# Redesigning a Nanobody Interface: Side Chains Against a Dioxygenase Subunit

The target is the extradiol ring-cleavage dioxygenase class III enzyme subunit B domain-containing protein from *Gordonia*, and the binder is a nanobody. Residues are numbered sequentially along each chain as shown.

Target sequence: MLAQIAVIPSAPLLVPELAGPAATDTEPVRAAVLAAGNRLAQASGQWIAVGVGTGDHCAVSGDFGAYGVPVPIRLPHPSESTAPPPLSMLLAGWLAGQSRPQPSSVSPVIVDPETTPAAAGALGADLAAITASAEQNIGLLVVADGATALSPAAPGGGERASAWALQRRIDAAVAAVDPDGLSRLPVDECATEGVETRAAWQVLAGVLSSLPPMTSRVGYAAAPFGVGYTVATLQPVGTP

Starting nanobody sequence: EVQLVESGGGLVQAGGSLRLSCVASGINFRLYNMAWYRQPPGNERDWVATIILDYTASADSVKGRFTVSRDNAKNTLYLQMNSLEPEDTATYYCWDYNREIWGQGTLVTVSS

The predicted pose of the binder on its target:
């Protein structure tokens, strides 16, 4: 069964080696991510990670060299692929390595950023069916960012009210466990406001629509670097 | 151009078995996240089975009788269908979640 969901940002700055001297500003979101990872690990040693990227699959190892420092990661899963993991899966592998106990399996489900809302929803529904058929508990890790232009320092001319409106919709849907709020995120609006991981949010919507009632615990929701970062754990009603 | 081509359909008696194939062509195409759907005559397309990486799930109506699998070296998805019933009569389609493409379909007819 699906025992736990964790939602984390798609942000290289979560990795301490990549944050540099500004690590004080990233510490609160990193702490929330590590707590979410440990909760996921306590619920299951078998993770399915969902995130946007190119390609259908990736290698079982990679590193963050393209982001400045070649911090190594592992994604323990059966794979013959030599394709480098996309950022979403690098972050999944990093979190798996930081989590206790470490999961024995992290299966990468890479979603094309151009995936339609209907197809993302269908994939999510089918992932829920997979978790329902599993003999062991499954943990679902969703790697997704919010809108951009959420602070005066944001790239591209700073803060926008329209970006905040979209970010508040995402955060409200996560907090309320509202899959319709995520599935209805408009493609064109997400593109305009920089939600490049829209498809991953809509896979999550499909999963939530296909499960018994869940509760949400939001560990972090802010935009310290002009991008909406949301960290949450979602679990079946009655989970301690 | 990526195409999915189903084969292995045909006429079979109730209780029989068939193995369907879905072959990807056009490029070095990997079949990691795939599904089988079926369309009974005069009806809508129904989900049959899904394979995502090493995980599989199937509809309750075919559970225990149908098994989805793949061979990435051949870019081929399989559906092993056992204990076929007349209600399994349909055109069977494969589906690629990432590319959002359907195959052409292969007809399975199960006679009583």
């Amino acid at each position: 069964m699906l025992a736990q969901i964790a939602v984390i940002p798609s942000a290289p700055l979560l990795v301490p080696e990549l944050a540099g001297p500004a690590a004080t500003d990233t510490e609160p979101v990193r702490a929330a991510v590590l707590a979410a990872g440990n909760r996921l690990a306590q619920a299951s040693g078998q993770w399915i990670a969902v995130g946007v990227g190119t390609g259908d699959h990736c290698a079982v190892s990679g590193d963050f060299g393209a982001y400045g420092v070649p911090v190594p990661i592992r994604l323990p899963h059966p794979s013959e692929s030599t394709a480098p993991p996309p950022l979403s899966m690098l972050l999944a592998g990093w979190l798996a390595g930081q989590s206790r106990p470490q999961p024995s399996s992290v299966s990468p489900v890479i979603v094309d950023p151009e995936t339609t809302p209907a197809a993302a929803g269908a994939l999510g529904a089918d992932l829920a069916a997979i978790t329902a058929s599993a003999e062991q508990n499954i943990g679902l890790l969703v790697v997704a960012d919010g809108a951009t232009a959420l602070s005066p320092a944001a790239p591209g001319g700073g803060e926008r009210a329209s970006a905040w409106a979209l970010q508040r919709r995402i955060d409200a849907a996560v907090a309320a466990v509202d899959p319709d709020g995520l599935s209805r995120l408009p493609v064109d609006e997400c593109a305009t406001e920089g939600v490049e991981t829209r498809a991953a949010w809509q896979v999550l919507a499909g999963v939530l629509s296909s499960l018994p009632p869940m509760t949400s615990r939001v560990g972090y929701a802010a935009a310290p670097f002009g991008v909406g970062y949301t960290v949450a754990t979602l679990q079946p009603v009655g989970t301690p | 151009e990526v195409q999915l081509v189903e084969s292995g359909g045909g006429l079979v008696q109730a209780g029989g078995s068939l193995r369907l194939s879905c072959v990807a062509s056009g490029i070095n195409f990997r079949l990691y996240n795939m599904a089988w759907y079926r369309q009974p005559p005069g009806n809508e397309r129904d989900w049959v089975a899904t394979i995502i990486l090493d995980y599989t799930a199937s509809a309750d109506s075919v559970k225990g009788r149908f098994t989805v699998s793949r061979d990435n070296a051949k870019n081929t998805l399989y559906l092993q269908m056992n204990s076929l019933e007349p209600e399994d009569t349909a055109t069977y389609y494969c589906w690629d979640y990432n590319r959002e493409i359907w195959g052409q379909g292969t007809l399975v007819t199960v006679s009583s």

The structures are computed models, and every outcome below is a predicted change in binding, not one measured in a laboratory.

## Trial 1: Y97->L

Replacing tyrosine 97 of the binder with leucine was strongly disfavored by the calculation, and the starting design remained the incumbent. Y97 lies in CDR3. In the starting model it packed against L123 and D126, on a helix of the target, and also hydrogen-bonded to D126. With L97, the model gave no reliable placement of the binder, so there were no new contacts to compare. A likely reason is that leucine is greasy enough for L123 but has no polar group with which to hydrogen-bond to D126.

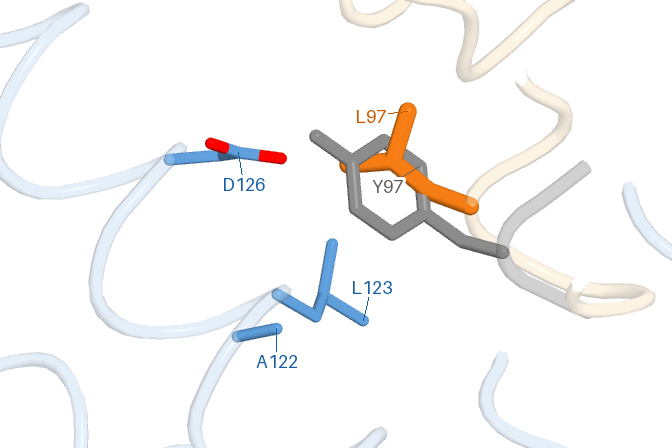
Close-up of Y97->L with target residues A122, L123 and D126; the old side chain is gray, the new one orange and the target's residues blue. Each close-up shows one of several predicted models, with close polar atoms joined by dashes; only those that persist from model to model count as bonds in the text.

## Trial 2: I52->V

The replacement of isoleucine 52 with valine ranked worse than the incumbent, so I52 was kept. This CDR2 residue sat over a greasy patch of the target, touching L123, L127 and I130. Valine is also hydrophobic, and it still packed against L127 and I130, but its contact with L123 was gone. Valine is one carbon shorter, which probably left this patch less well covered. The character of the side chain was right, but its reach was not.

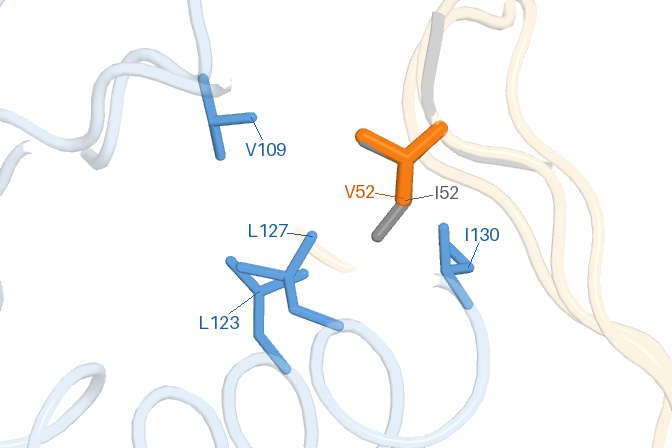
Close-up of I52->V with target residues V109, L123, L127 and I130.

## Trial 3: I52->Y

Tyrosine at the same position was predicted to impair binding severely, and the incumbent again stayed as it was. The isoleucine it replaced had been packing on L123, L127 and I130. No trustworthy arrangement of the Y52 variant emerged, so its contacts cannot be described. Tyrosine is much larger than isoleucine and carries a polar hydroxyl, and either feature may suit this hydrophobic patch poorly. Together with the valine result, this suggests that the position is sensitive to size in both directions.

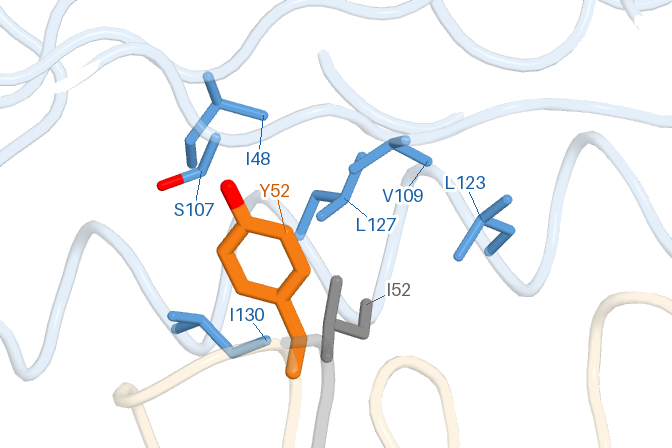
Close-up of I52->Y with target residues I48, S107, V109, L123, L127 and I130.

## Trial 4: Y32->D and D54->E

This pair of replacements, one in CDR1 and one in CDR2, left predicted affinity essentially unchanged, and neither was carried forward. Y32 had packed against D56 and H57 in a target loop; D32 made only marginal contact with them. At the other site, D54 had packed on P78, and E54 kept that contact while adding a hydrogen bond to S107. Nearby, the binder's R30 gained contact with H57 as L53 lost it. The longer acid's new hydrogen bond may have offset the weaker contact at position 32, but the two changes were made together, so their separate effects are unknown.

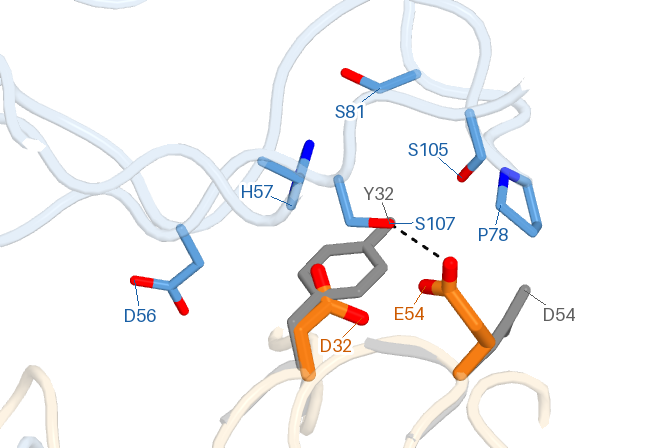
Close-up of Y32->D and D54->E with target residues D56, H57, P78, S81, S105 and S107.

## Trial 5: N33->Y

Replacing asparagine 33 with tyrosine was favored by the calculation, and the Y33 design became the incumbent. In CDR1, N33 had been little more than a neighbor of D56 and I110. The tyrosine side chain packed on D56 and V109 and hydrogen-bonded to the backbone of D56, P108 and I110, linking a target loop to the adjoining strand. Elsewhere, Y55 gained a hydrogen bond to S107, N98 gained one to the backbone of D112, and Y97 gained packing on A122 but lost its packing on D126. Tyrosine probably helped by pairing a broad ring with a polar hydroxyl.

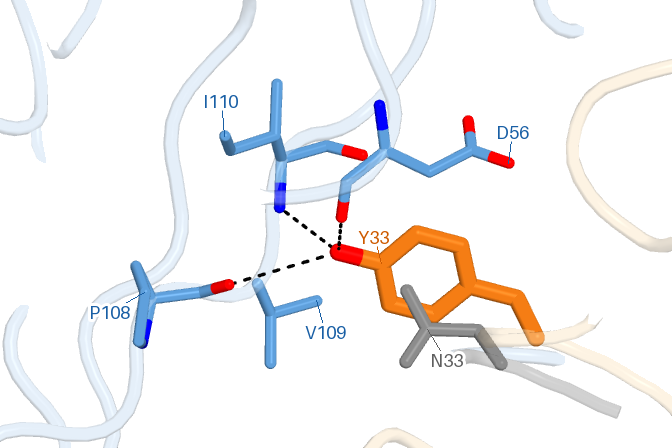
Close-up of N33->Y with target residues D56, P108, V109 and I110.

## Trial 6: L53->P

With Y33 in place, the replacement of leucine 53 with proline was expected to reduce affinity, so L53 stayed. This CDR2 leucine had packed on H57, S107, P108 and V109; P53 kept only H57. The effects spread along the loop. I52 lost L123 and L127, and Y55 lost its hydrogen bond to S107 while gaining packing on I138. D54 now packed on and hydrogen-bonded to S107, but that gain evidently did not make up the difference. The smaller proline probably covered less of the target's surface.

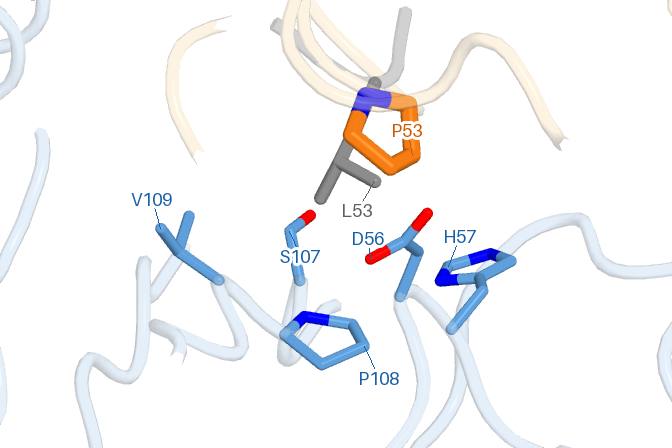
Close-up of L53->P with target residues D56, H57, S107, P108 and V109.

## Trial 7: Y32->H

Histidine in place of tyrosine 32 ranked far worse, and the incumbent was unchanged. Y32 had been packing on D56 and H57. The variant gave no dependable model of the complex, so what H32 would touch is unknown. Histidine is smaller than tyrosine but still aromatic and polar, and nothing in the earlier contacts accounts for so large a predicted loss.

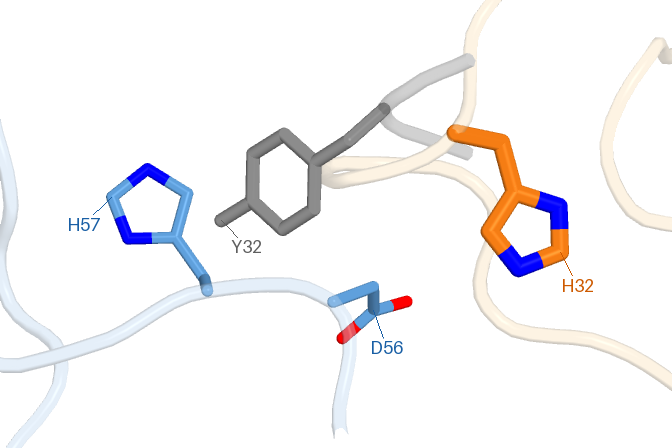
Close-up of Y32->H with target residues D56 and H57.

## Trial 8: Y33->W

Exchanging tyrosine 33 for tryptophan was predicted to impair binding greatly, so Y33 remained in the incumbent. Y33 was packing on D56 and V109 and hydrogen-bonding to the backbone of D56, P108 and I110. The tryptophan variant could not be placed with confidence. Tryptophan is aromatic too, but it is bulkier and lacks tyrosine's hydroxyl, which may explain why it was a poor substitute. An aromatic ring alone does not seem to be enough here.

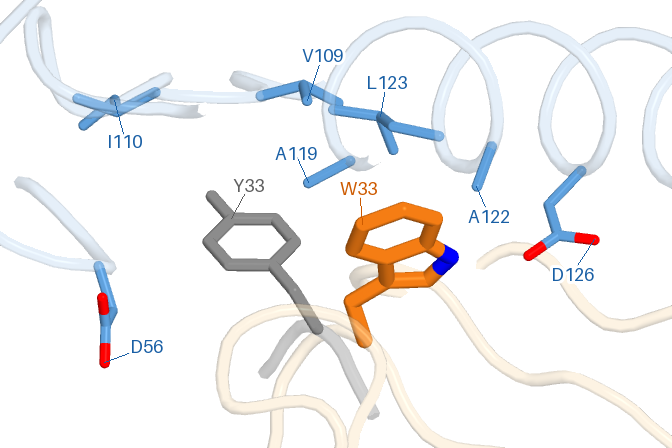
Close-up of Y33->W with target residues D56, V109, I110, A119, A122, L123 and D126.

## Trial 9: L53->T

The replacement of leucine 53 with threonine ranked worse, and L53 was retained once more. As with proline at this site, only the contact with H57 survived; those with S107, P108 and V109 disappeared. I52 picked up packing on V109, but Y33 lost its hydrogen bond to the backbone of P108 and Y55 lost the one to S107. Threonine is smaller and more polar than leucine, so it probably offered less hydrophobic surface to P108 and V109.

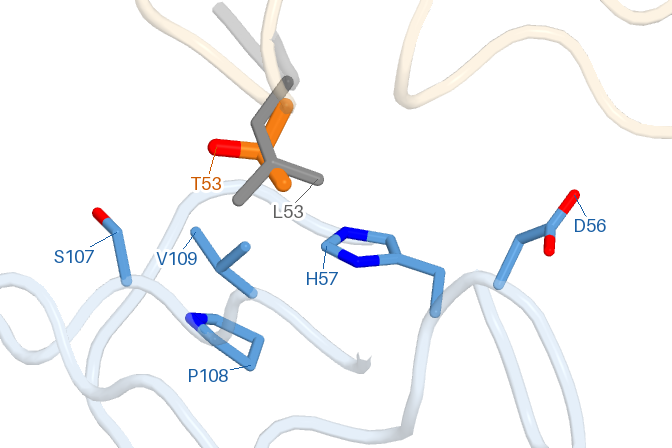
Close-up of L53->T with target residues D56, H57, S107, P108 and V109.

## Trial 10: Y33->I and Y97->G

Replacing both tyrosines, Y33 with isoleucine and Y97 with glycine, was strongly disfavored by the calculation, and both were kept. Y33 had been bonded to the backbone of D56, P108 and I110 and packed on D56 and V109. Y97 had packed on A122 and L123 and hydrogen-bonded to D126. The double variant yielded no credible bound arrangement. Neither new side chain can form the hydrogen bonds that the tyrosines made, which probably contributed, but the trial cannot show how much of the loss belongs to each position.

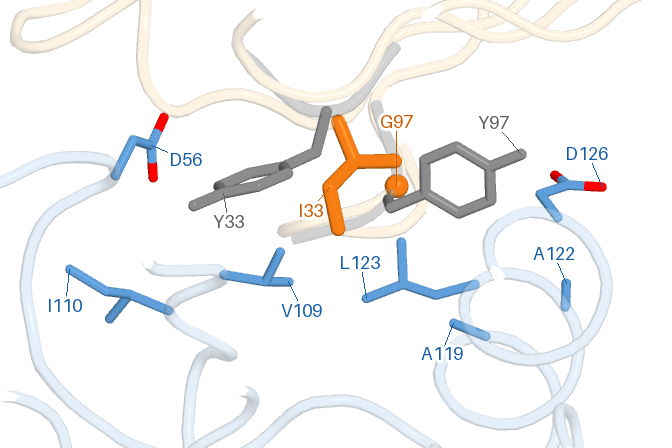
Y33->I and Y97->G laid onto the earlier design's pose, with target residues D56, V109, I110, A119, A122, L123 and D126.

## Trial 11: Y33->T

Threonine at position 33 was expected to reduce affinity sharply, leaving the incumbent as it was. The tyrosine's packing on D56 and V109, and its hydrogen bonds to the backbone of D56, P108 and I110, were again the contacts at stake. No reliable pose was found for T33. Threonine has a hydroxyl but is small and has no ring, so it probably cannot replace both parts of tyrosine's role. Tryptophan had the ring without the hydroxyl; threonine had the reverse.

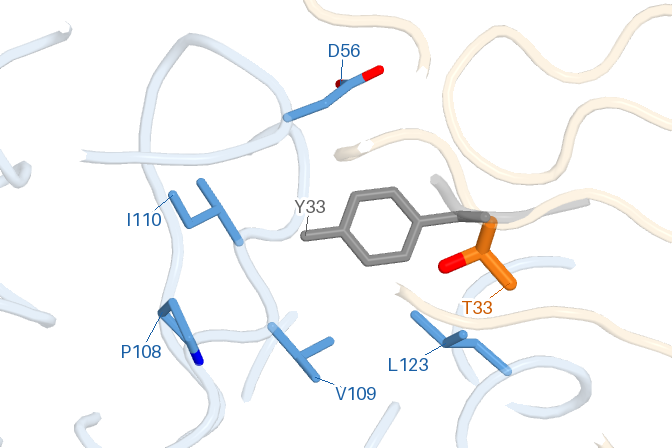
Y33->T laid onto the earlier design's pose, with target residues D56, P108, V109, I110 and L123.

## Trial 12: L53->P and A57->G

Proline at position 53, now combined with glycine in place of alanine 57, was predicted to improve binding, and the pair entered the incumbent. Both sites are in CDR2. P53 came only marginally close to P108, and G57 just grazed I130, where A57 had packed on A129 and I130. The gains lay elsewhere: Y37 hydrogen-bonded to D126, W47 packed on A129, and T50 packed on I130. In exchange, T50 lost its hydrogen bond to D126, Y33 lost the one to the backbone of P108, and I52 lost L123. Since L53->P alone had ranked worse against the same incumbent, A57->G made the difference in this setting. Glycine's small size may have let the neighboring framework residues come closer. A57->G was not tried by itself.

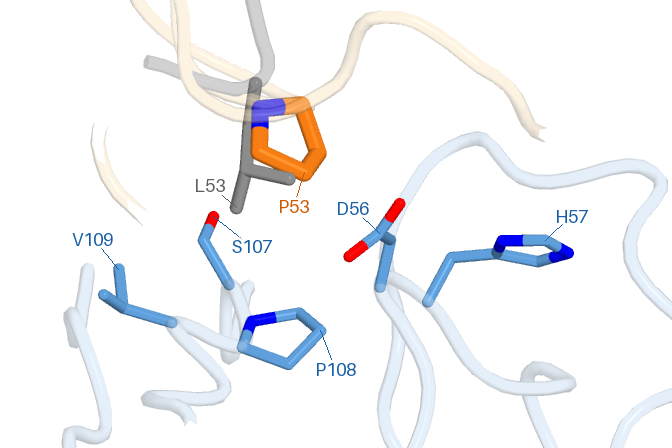
Close-up of L53->P with target residues D56, H57, S107, P108 and V109.

## Trial 13: Y32->L and E100->N

Leucine at position 32 together with asparagine at position 100 made almost no difference to the predicted ranking, and neither was adopted. L32 packed on D56 and H57 just as Y32 had. In CDR3, E100 had hydrogen-bonded to both the side chain and the backbone of T116 and packed on T116 and A119; N100 kept only A119. W95 gained packing on A119 and A122, and D54 gained it on P78. Those gains may have balanced the lost hydrogen bonds, though the pair alone cannot separate the two effects.

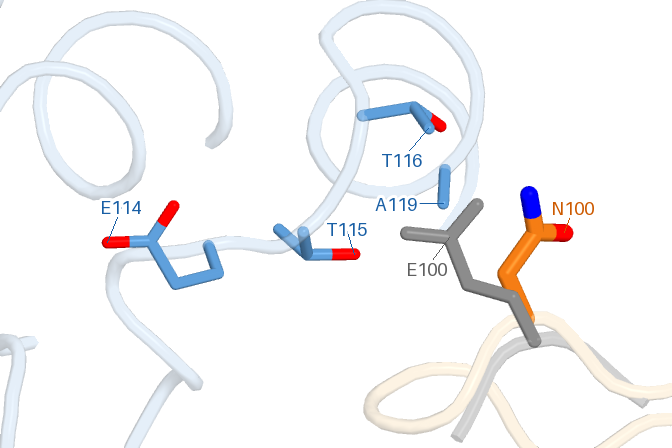
Close-up of E100->N with target residues E114, T115, T116 and A119.

## Trial 14: Y32->L

On its own, the replacement of tyrosine 32 with leucine ranked worse, so Y32 stayed. The contacts do not explain this. L32 still packed on D56 and H57, R30 gained H57, D54 gained P78, and Y33 regained its hydrogen bond to the backbone of P108. Because the same replacement had been neutral alongside E100->N, asparagine 100 appears to have compensated for leucine 32 in that pairing. Whether it would help beside tyrosine 32 is untested.

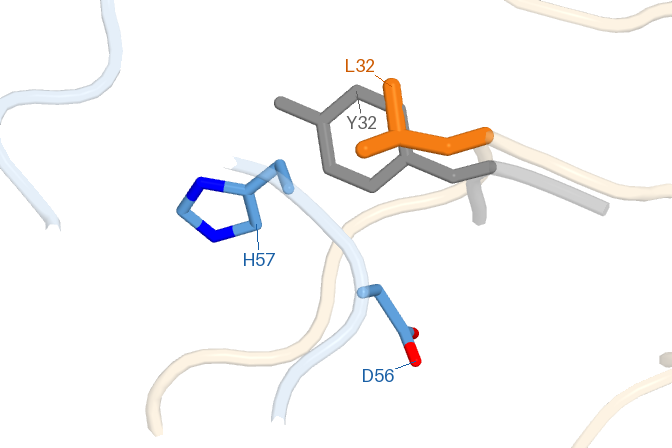
Close-up of Y32->L with target residues D56 and H57.

## Trial 15: N98->R

Arginine in place of asparagine 98 was predicted to improve binding, and it joined the incumbent. In CDR3, N98 had hydrogen-bonded to D56 and to the backbone of I110 and D112, while packing on D112. R98 formed salt bridges with both D56 and D112, packed on both, and hydrogen-bonded to the backbone of G55 and I110. The likely advantage is charge: a positive side chain suits a site flanked by two acidic target residues.

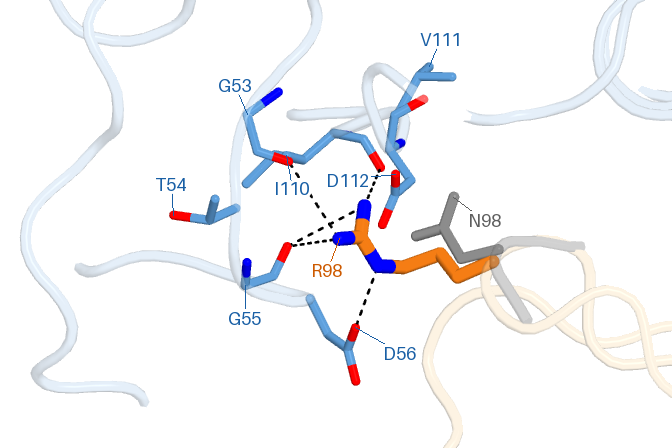
Close-up of N98->R with target residues G53, T54, G55, D56, I110, V111 and D112.

## The overall best design

The best design was the one carrying N33->Y, L53->P, A57->G and N98->R. Its predicted affinity was far higher than that of the starting nanobody, and its interface was modelled with confidence.

Final nanobody sequence: EVQLVESGGGLVQAGGSLRLSCVASGINFRLYYMAWYRQPPGNERDWVATIIPDYTGSADSVKGRFTVSRDNAKNTLYLQMNSLEPEDTATYYCWDYRREIWGQGTLVTVSS

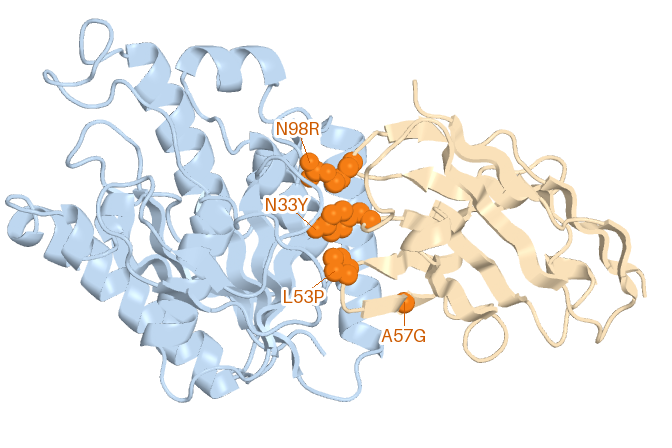
The whole final complex, with the target pale blue, the binder pale orange and the side chains that differ from the start shown as orange spheres.

## What this target wants from a binder

The predictions favor a tyrosine at binder position 33, where a ring and a hydroxyl together serve D56, V109 and the backbone of I110. Tryptophan and threonine, each lacking one of those features, ranked far worse. Tyrosine is also favored at position 97, against L123 and D126; leucine there was strongly disfavored.

Around the target's acidic D56 and D112, the predictions favor positive charge. R98 reached both, and R99 formed a salt bridge with D56 as well. Over L127 and I130, position 52 calls for a hydrophobic side chain of isoleucine's size: valine fell short and tyrosine fared much worse.

Position 53 depends on its surroundings. Leucine was preferred to proline or threonine while A57 was present, but proline was favored once glycine occupied position 57. These two are best treated as a pair.

Position 32 is less clear. Tyrosine is the safest choice, since histidine and leucine alone ranked worse, yet aspartate and leucine were neutral when paired with other changes. E100 bonds to T116, but its replacement was tested only in company, so its own importance remains open.

What the predictions advise against is shrinking or greasing the tyrosines at 33 and 97, adding bulk at 33 or 52, and judging a CDR2 replacement without regard to its neighbors.